Researcher: The target is the ubiquitin-like-conjugating enzyme ATG10 from Trichuris, or possibly one domain of it: MLTAEEFAICCRELAEKSTAFPGFEWIIHECKNRGTLVIRRTEVCAEMRREFHVCYDEIYKVPLLLFNAWHPDGKLFSLEEVWATVSEAEASRLKFDPWTMITQQEHPIFRTPWYCLHPCKTESILTLLRLSISQKRNCVLSWLSVVASVVGLEMPMQMFCEQ

The starting design is a 76-residue minibinder: SKEKIMEKLKEVAELIKEGKRFSIFEFIELIVEFIKEHGIKDDEFKEIMEELLDEIEEKSPFFRYFLEDIKEILKQ

Backbone model:
Amino acid sequence: MLTAEEFAICCRELAEKSTAFPGFEWIIHECKNRGTLVIRRTEVCAEMRREFHVCYDEIYKVPLLLFNAWHPDGKLFSLEEVWATVSEAEASRLKFDPWTMITQQEHPIFRTPWYCLHPCKTESILTLLRLSISQKRNCVLSWLSVVASVVGLEMPMQMFCEQ
Amino acid sequence: SKEKIMEKLKEVAELIKEGKRFSIFEFIELIVEFIKEHGIKDDEFKEIMEELLDEIEEKSPFFRYFLEDIKEILKQ
Repeated sequence: MLTAEEFAICCRELAEKSTAFPGFEWIIHECKNRGTLVIRRTEVCAEMRREFHVCYDEIYKVPLLLFNAWHPDGKLFSLEEVWATVSEAEASRLKFDPWTMITQQEHPIFRTPWYCLHPCKTESILTLLRLSISQKRNCVLSWLSVVASVVGLEMPMQMFCEQ
Repeated sequence: SKEKIMEKLKEVAELIKEGKRFSIFEFIELIVEFIKEHGIKDDEFKEIMEELLDEIEEKSPFFRYFLEDIKEILKQ
């Protein structure tokens, strides 16, 4: 799987790389007294505010994508409302089954429930990545290239080019 | 259960070709299961995987980064 140190290195690299992509930036948030690192991204449109946080699961030793969405009045979107929005606005021509993989986990900094992909599903992705002879790729970015499309998080294609 | 994994991979391939909903995580789990149990040298597996990866990349170029790792694994 991925150590906390490997996760932190990958996240710092991803966040730095994202500064070249206005509107798609990932912001580092650290709680140094707990050794917790999170990167976050906020998307705002007229009908919805979404937040995506990449966190580390110390039990499974994998990255997590935590997310929530809010109406303009601050009321939280239900999971069903989120998926209805994603299925209609998705830029990818691949169609994913959304309902079997989403759970809630406590945010490691805010201590409130957030939606996330189940960590055991991330284990499979990382297991596959570890079978590659070349270990030069950023594992968090590679994992994010899979999960972002599933949750309708747009990322610029140039972010996945060249390390 | 080699035949069972291959049957499921073919089902995923059909769903993707038809533009129907599929489980990306089930797809990845099948790949991992096949490689761990049967290795990467099976000609039928390689043929199906090459077709699947090309279809996925055509429909979503954003997966290219991840798909490059799978392609490297299949070459050894």

How does it sit?

Modeller: Mainly on its second and fourth helices. Binder Phe25, Ile28 and Val32 lie along the target helix that includes Lys121 and Leu128, while binder Arg21 and Phe22 meet target Lys95 and Phe96. The fourth helix sets Phe62, Phe63, Tyr65 and Phe66 against a largely hydrophobic surface, and its Glu68 and Asp69 form salt bridges with target Arg137. All structures and outcomes here are computed, not measured.

Researcher: What does Tyr65→Val/Glu68→Tyr do?

Modeller: The mutant ranks about level with the start, which remains the baseline. Tyr65 lies against target Arg137, Leu141, Ser142 and Phe160; valine keeps Phe160 and meets Ser145 and Met157 instead. Tyr68 gives up the Arg137 salt bridge and finds no stable partner. The new packing may offset the losses.

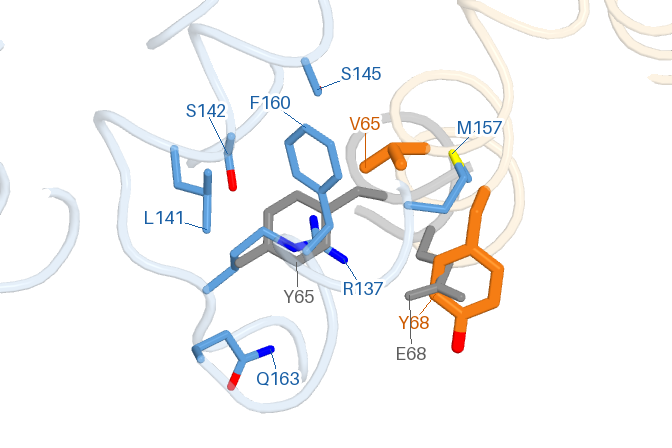
Tyr65→Val/Glu68→Tyr near target Arg137, Met157 and Phe160, with old side chains gray, new ones orange and target residues blue. Each close-up shows one of several predicted models, with close polar atoms joined by dashes; the description keeps to bonds found in a majority of the models.

Researcher: And Phe22→Tyr/Glu29→Asp, in the second helix?

Modeller: Predicted affinity increases, and this becomes the baseline. The pose shifts: position 22 leaves target Leu94, Lys95 and Phe96 for Trp83, Val86, Glu90, Met101 and Val150. Position 29 trades a salt bridge with target Lys121 for a hydrogen bond to Ser124. Binder Arg21 now hydrogen-bonds to target Glu90 and Ser149, and binder Ile24 moves onto target Val146. Neither replacement can be credited alone.

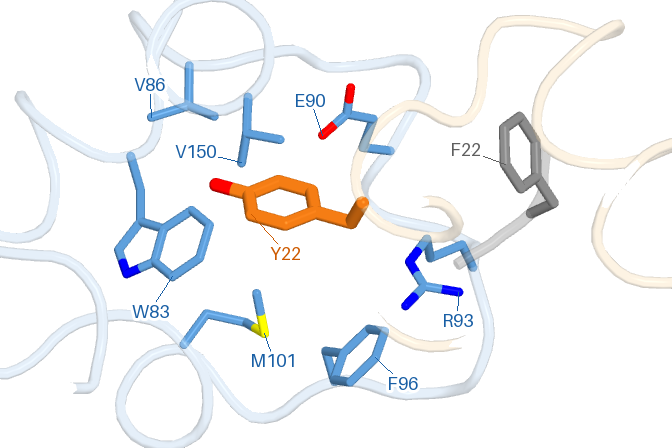
Phe22→Tyr near target Trp83, Glu90 and Met101, with the old binder laid onto the new pose.

Researcher: What about Ile24→Glu?

Modeller: Predicted affinity decreases sharply. Isoleucine rests on target Val146, whereas glutamate holds no lasting contact. The pose moves, and binder Tyr22 loses target Trp83 and Glu90. A charge is probably costly to bury on this nonpolar patch.

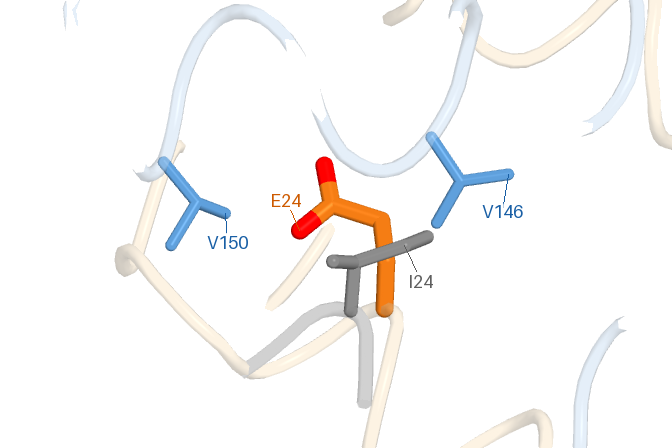
Ile24→Glu beside target Val146 and Val150.

Researcher: How does Arg21→Leu/Gln76→Trp fare?

Modeller: It ranks far lower. In the baseline, Arg21 hydrogen-bonds to target Glu90 and Ser149, and the terminal Gln76 to the backbone of target Leu131 and Ile133. Losing those polar side chains could matter, but the mutant's placement is too uncertain to describe new contacts, and the two effects cannot be separated.

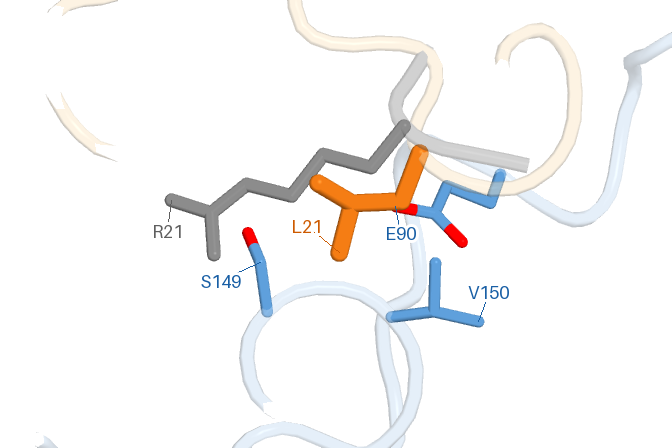
Arg21→Leu near target Glu90 and Ser149, with the mutant laid onto the earlier design's pose.

Researcher: What happens with Phe63→His?

Modeller: Predicted affinity decreases. This fourth-helix phenylalanine sits against target Val146 and Ser149, while histidine only grazes them and Ser145. The smaller, more polar ring probably covers the valine less well.

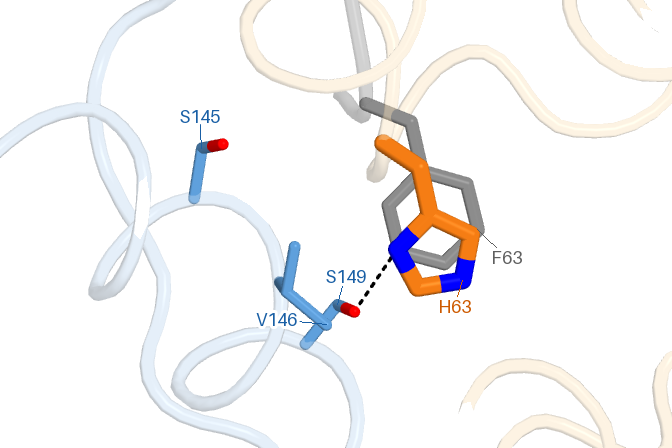
Phe63→His beside target Ser145, Val146 and Ser149.

Researcher: And Ile28→Phe?

Modeller: The mutant ranks lower. Isoleucine meets target Ser124 and Ile125; phenylalanine meets Ile125 and Leu128. Binder Arg21 also moves toward target Ala91, Leu94 and Lys95, and binder Tyr22 loses target Trp83, suggesting that the bulkier ring disturbs how the second helix sits.

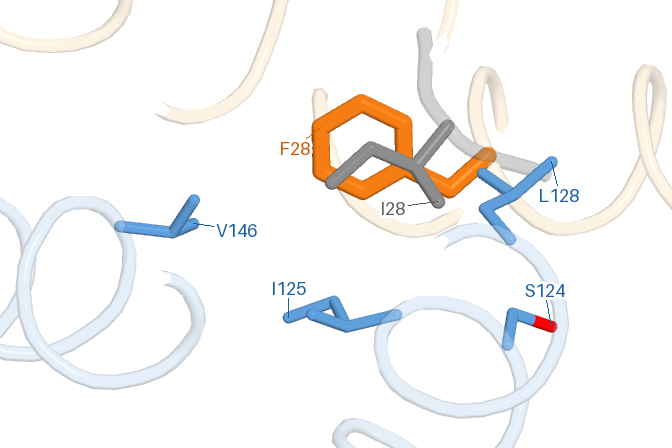
Ile28→Phe among target Ser124, Ile125 and Leu128.

Researcher: What comes of Arg21→Trp/Glu26→Pro?

Modeller: A large decrease in predicted affinity. Tryptophan touches target Ser149 but lacks arginine's hydrogen bonds to it and Glu90. Position 26 has no consistent target contact either way, though proline tends to disrupt a helix. Either replacement could be responsible.

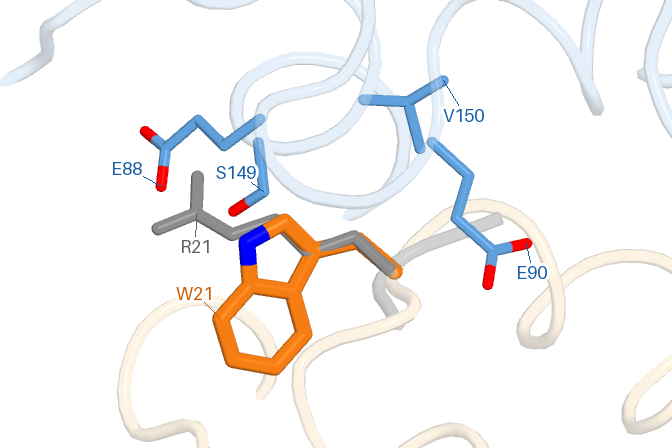
Arg21→Trp near target Glu90, Ser149 and Val150.

Researcher: What does Tyr22→Val give?

Modeller: It ranks far below the baseline. Tyrosine's packing, including that against target Trp83, Met101 and Val150, gives way to backbone hydrogen bonding with Lys95, and binder Arg21 loses hydrogen bonds too. Valine may be too short to support the same arrangement.

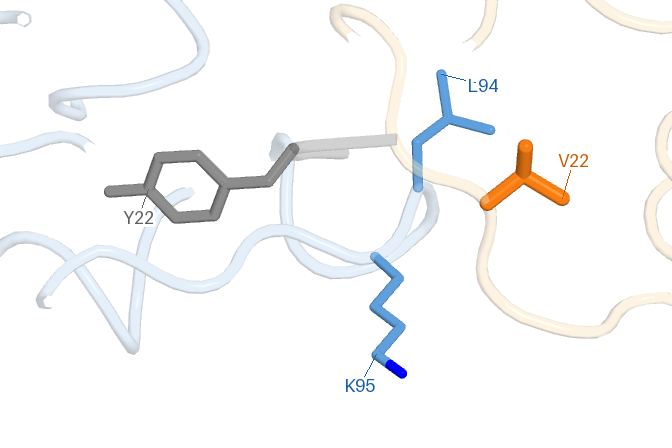
Tyr22→Val near target Leu94 and Lys95, with the old binder laid onto the new pose.

Researcher: How about Val32→Leu?

Modeller: Predicted affinity increases, so Leu32 joins Tyr22 and Asp29 in the baseline. Valine only brushes target Ser124, Thr127 and Leu128, while the longer leucine nestles against them, plausibly filling a gap between the helices. The gain comes even though binder Tyr22 loses target Trp83 and Glu90, and binder Phe25 loses target Val147.

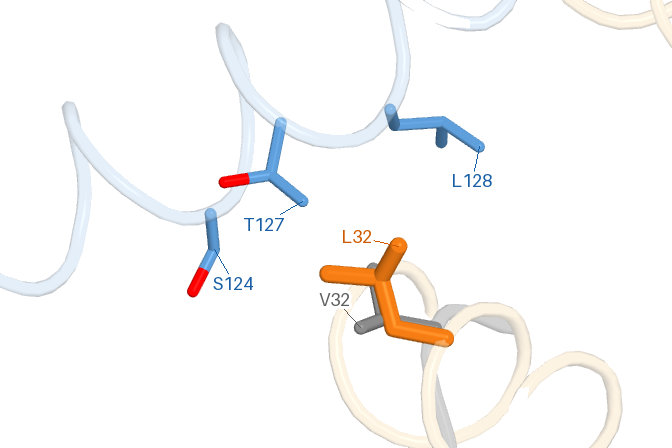
Val32→Leu against target Ser124, Thr127 and Leu128.

Researcher: And Tyr65→His?

Modeller: That ranks lower. Tyrosine lies against target Arg137, Leu141, Ser142 and Phe160, with hydrogen bonds to Arg137 and Asn138. Histidine keeps only Phe160, adding a hydrogen bond to its backbone. Since the earlier valine-containing mutant held level, polarity may matter more here than size, although that mutant also changed position 68.

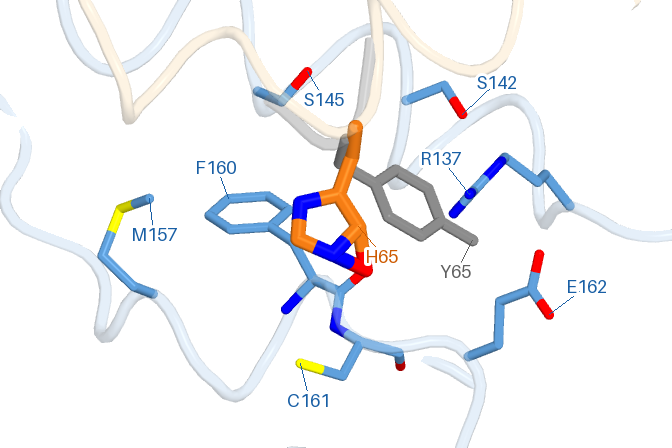
Tyr65→His near target Arg137, Ser142 and Phe160.

Researcher: What if position 22 reverts, with Tyr22→Phe?

Modeller: Predicted affinity decreases. Tyr22 has no persistent target contact in this baseline, and phenylalanine just skims target Leu94, so the local contacts do not explain it. Elsewhere, binder Phe25 loses target Leu117 and binder Tyr65 loses its hydrogen bond to target Arg137, so the effect may be indirect.

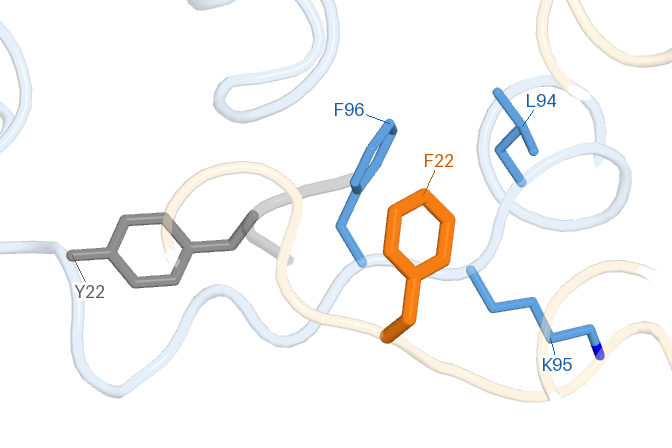
Tyr22→Phe near target Leu94, Lys95 and Phe96, with the old binder laid onto the new pose.

Researcher: Where does Phe25→Ile/Glu68→Ile rank?

Modeller: Much lower. Phe25 bridges target Leu117, Lys121 and Val150; isoleucine keeps Lys121 but otherwise turns to Phe96 and Ile125. Ile68 touches target Arg137 without a salt bridge, and binder Glu72 forms one instead. This mutant alone cannot apportion the loss.

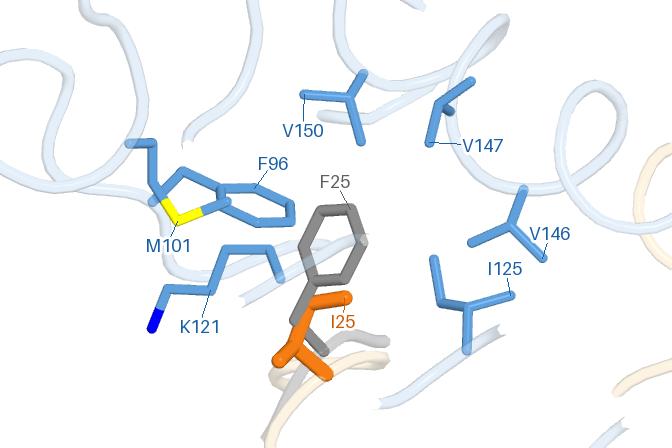
Phe25→Ile among target Phe96, Lys121, Ile125 and Val150.

Researcher: What follows from Phe66→Leu?

Modeller: Predicted affinity decreases steeply. Phenylalanine spans target Leu129 and Val146, on separate helices, whereas leucine reaches only Val146. Neighbouring binder Tyr65 also loses its hydrogen bonds to target Arg137 and Asn138. Being hydrophobic seems insufficient without the ring's reach.

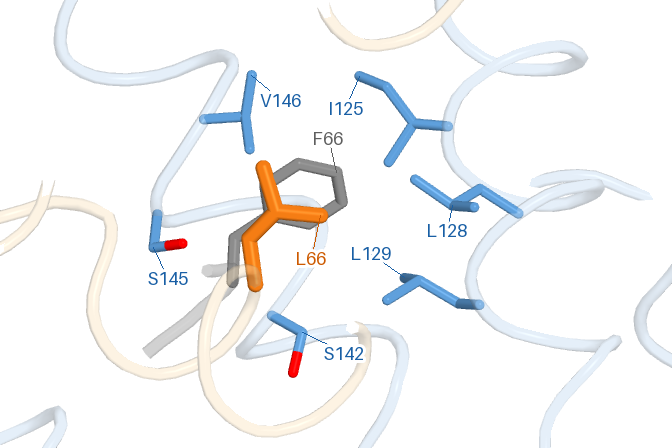
Phe66→Leu between target Leu129 and Val146.

Researcher: And Glu68→Gln?

Modeller: Predicted affinity is essentially unchanged, and the baseline keeps Glu68. Glutamine stays against target Arg137 but cannot form the salt bridge. That bridge appears dispensable, perhaps because binder Asp69 also pairs with this arginine.

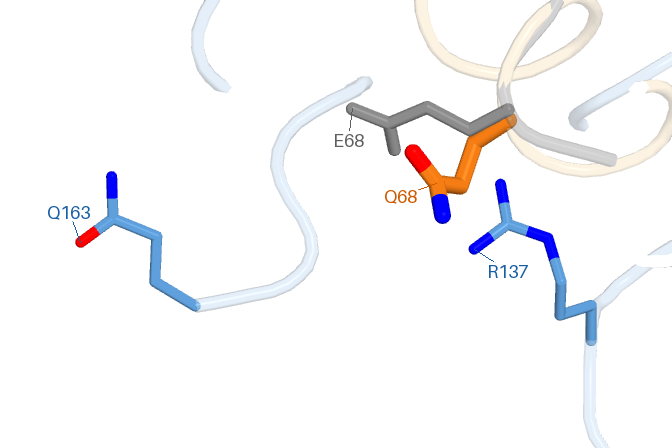
Glu68→Gln near target Arg137 and Gln163.

Researcher: What does Phe25→Ile do by itself?

Modeller: It ranks far lower. The ring's contacts with target Leu117, Lys121 and Val150 disappear, and isoleucine meets only Met101. This replacement is therefore enough for a large loss without Glu68→Ile, probably because a compact, branched side chain cannot span the site.

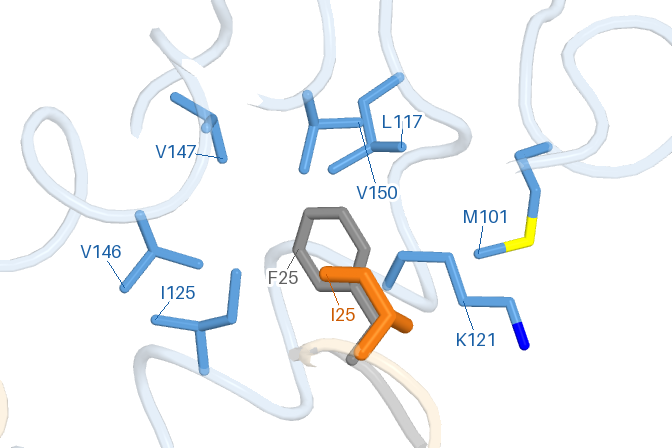
Phe25→Ile among target Met101, Leu117, Lys121 and Val150.

Researcher: And Phe25→Leu?

Modeller: Predicted affinity decreases, though less than with isoleucine. Leucine likewise exchanges the ring's contacts for target Met101, so contacts do not explain the difference. Leucine's greater preference for helices might contribute, but neither substitutes for the broad aromatic ring.

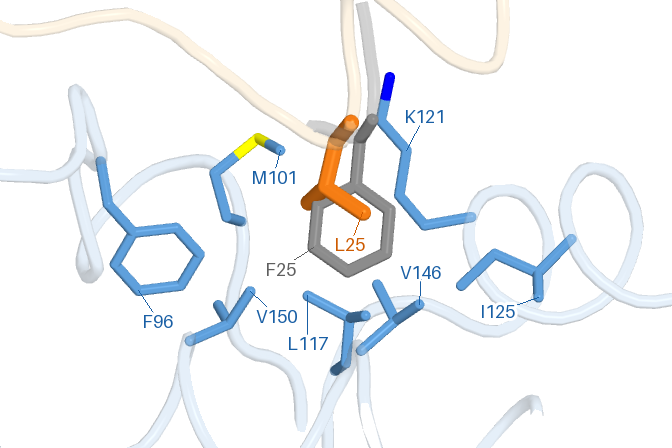
Phe25→Leu among target Met101, Leu117, Lys121 and Val150.

Researcher: How does Ile73→Phe compare?

Modeller: It ranks far beneath the baseline. Near the fourth helix's end, isoleucine fits against target Leu129, Leu131 and Ser132; phenylalanine retains only Leu131. Binder Tyr65 and Glu68 lose polar bonds to target Arg137, and binder Gln76 its hydrogen bond to target Leu131. The ring may be too bulky to let this helix settle.

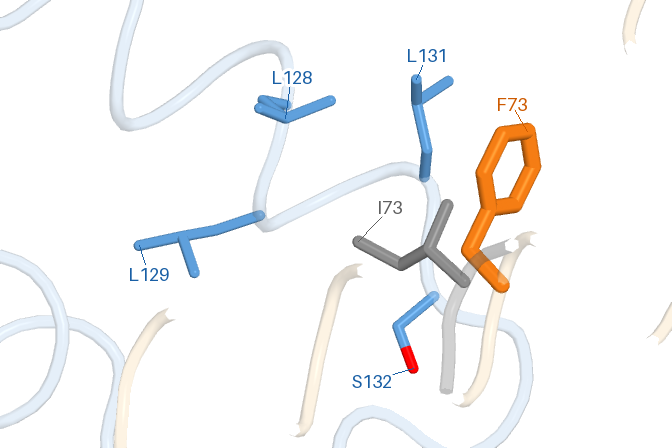
Ile73→Phe beside target Leu129, Leu131 and Ser132.

Researcher: Which design is best overall?

Modeller: The one carrying Phe22→Tyr/Glu29→Asp/Val32→Leu, which ranks far higher than the start and has a confidently predicted interface: SKEKIMEKLKEVAELIKEGKRYSIFEFIDLILEFIKEHGIKDDEFKEIMEELLDEIEEKSPFFRYFLEDIKEILKQ

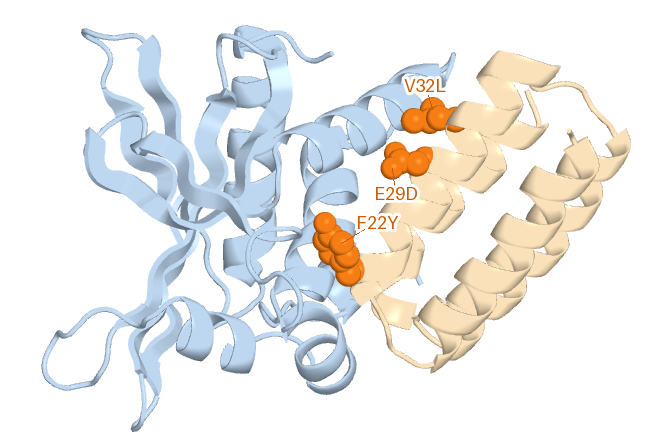
The whole final complex, with the target pale blue, the binder pale orange and side chains that differ from the start as orange spheres.

Researcher: What does this target want from a binder?

Modeller: The predictions favor two helices with closely fitted hydrophobic side chains. On the binder, that means phenylalanine at 25 against target Leu117, Lys121 and Val150, at 63 against Val146, and at 66 across Leu129 and Val146. They favor isoleucine at binder positions 24, 28 and 73, and leucine at 32 to reach target Thr127 and Leu128. Tyrosine is preferred at 22, despite lacking a stable contact, and beats histidine at 65.

Around this core, binder Asp29 hydrogen-bonds to target Ser124 and binder Asp69 pairs with target Arg137, though neither is tested alone, while the charge at binder position 68 looks optional. The predictions argue against a negative charge at 24, smaller side chains at 22, 25 and 66, histidine at 63, and phenylalanine at 28 or 73. Hydrophobic replacements of binder Arg21 also warrant caution, although both come paired with another change.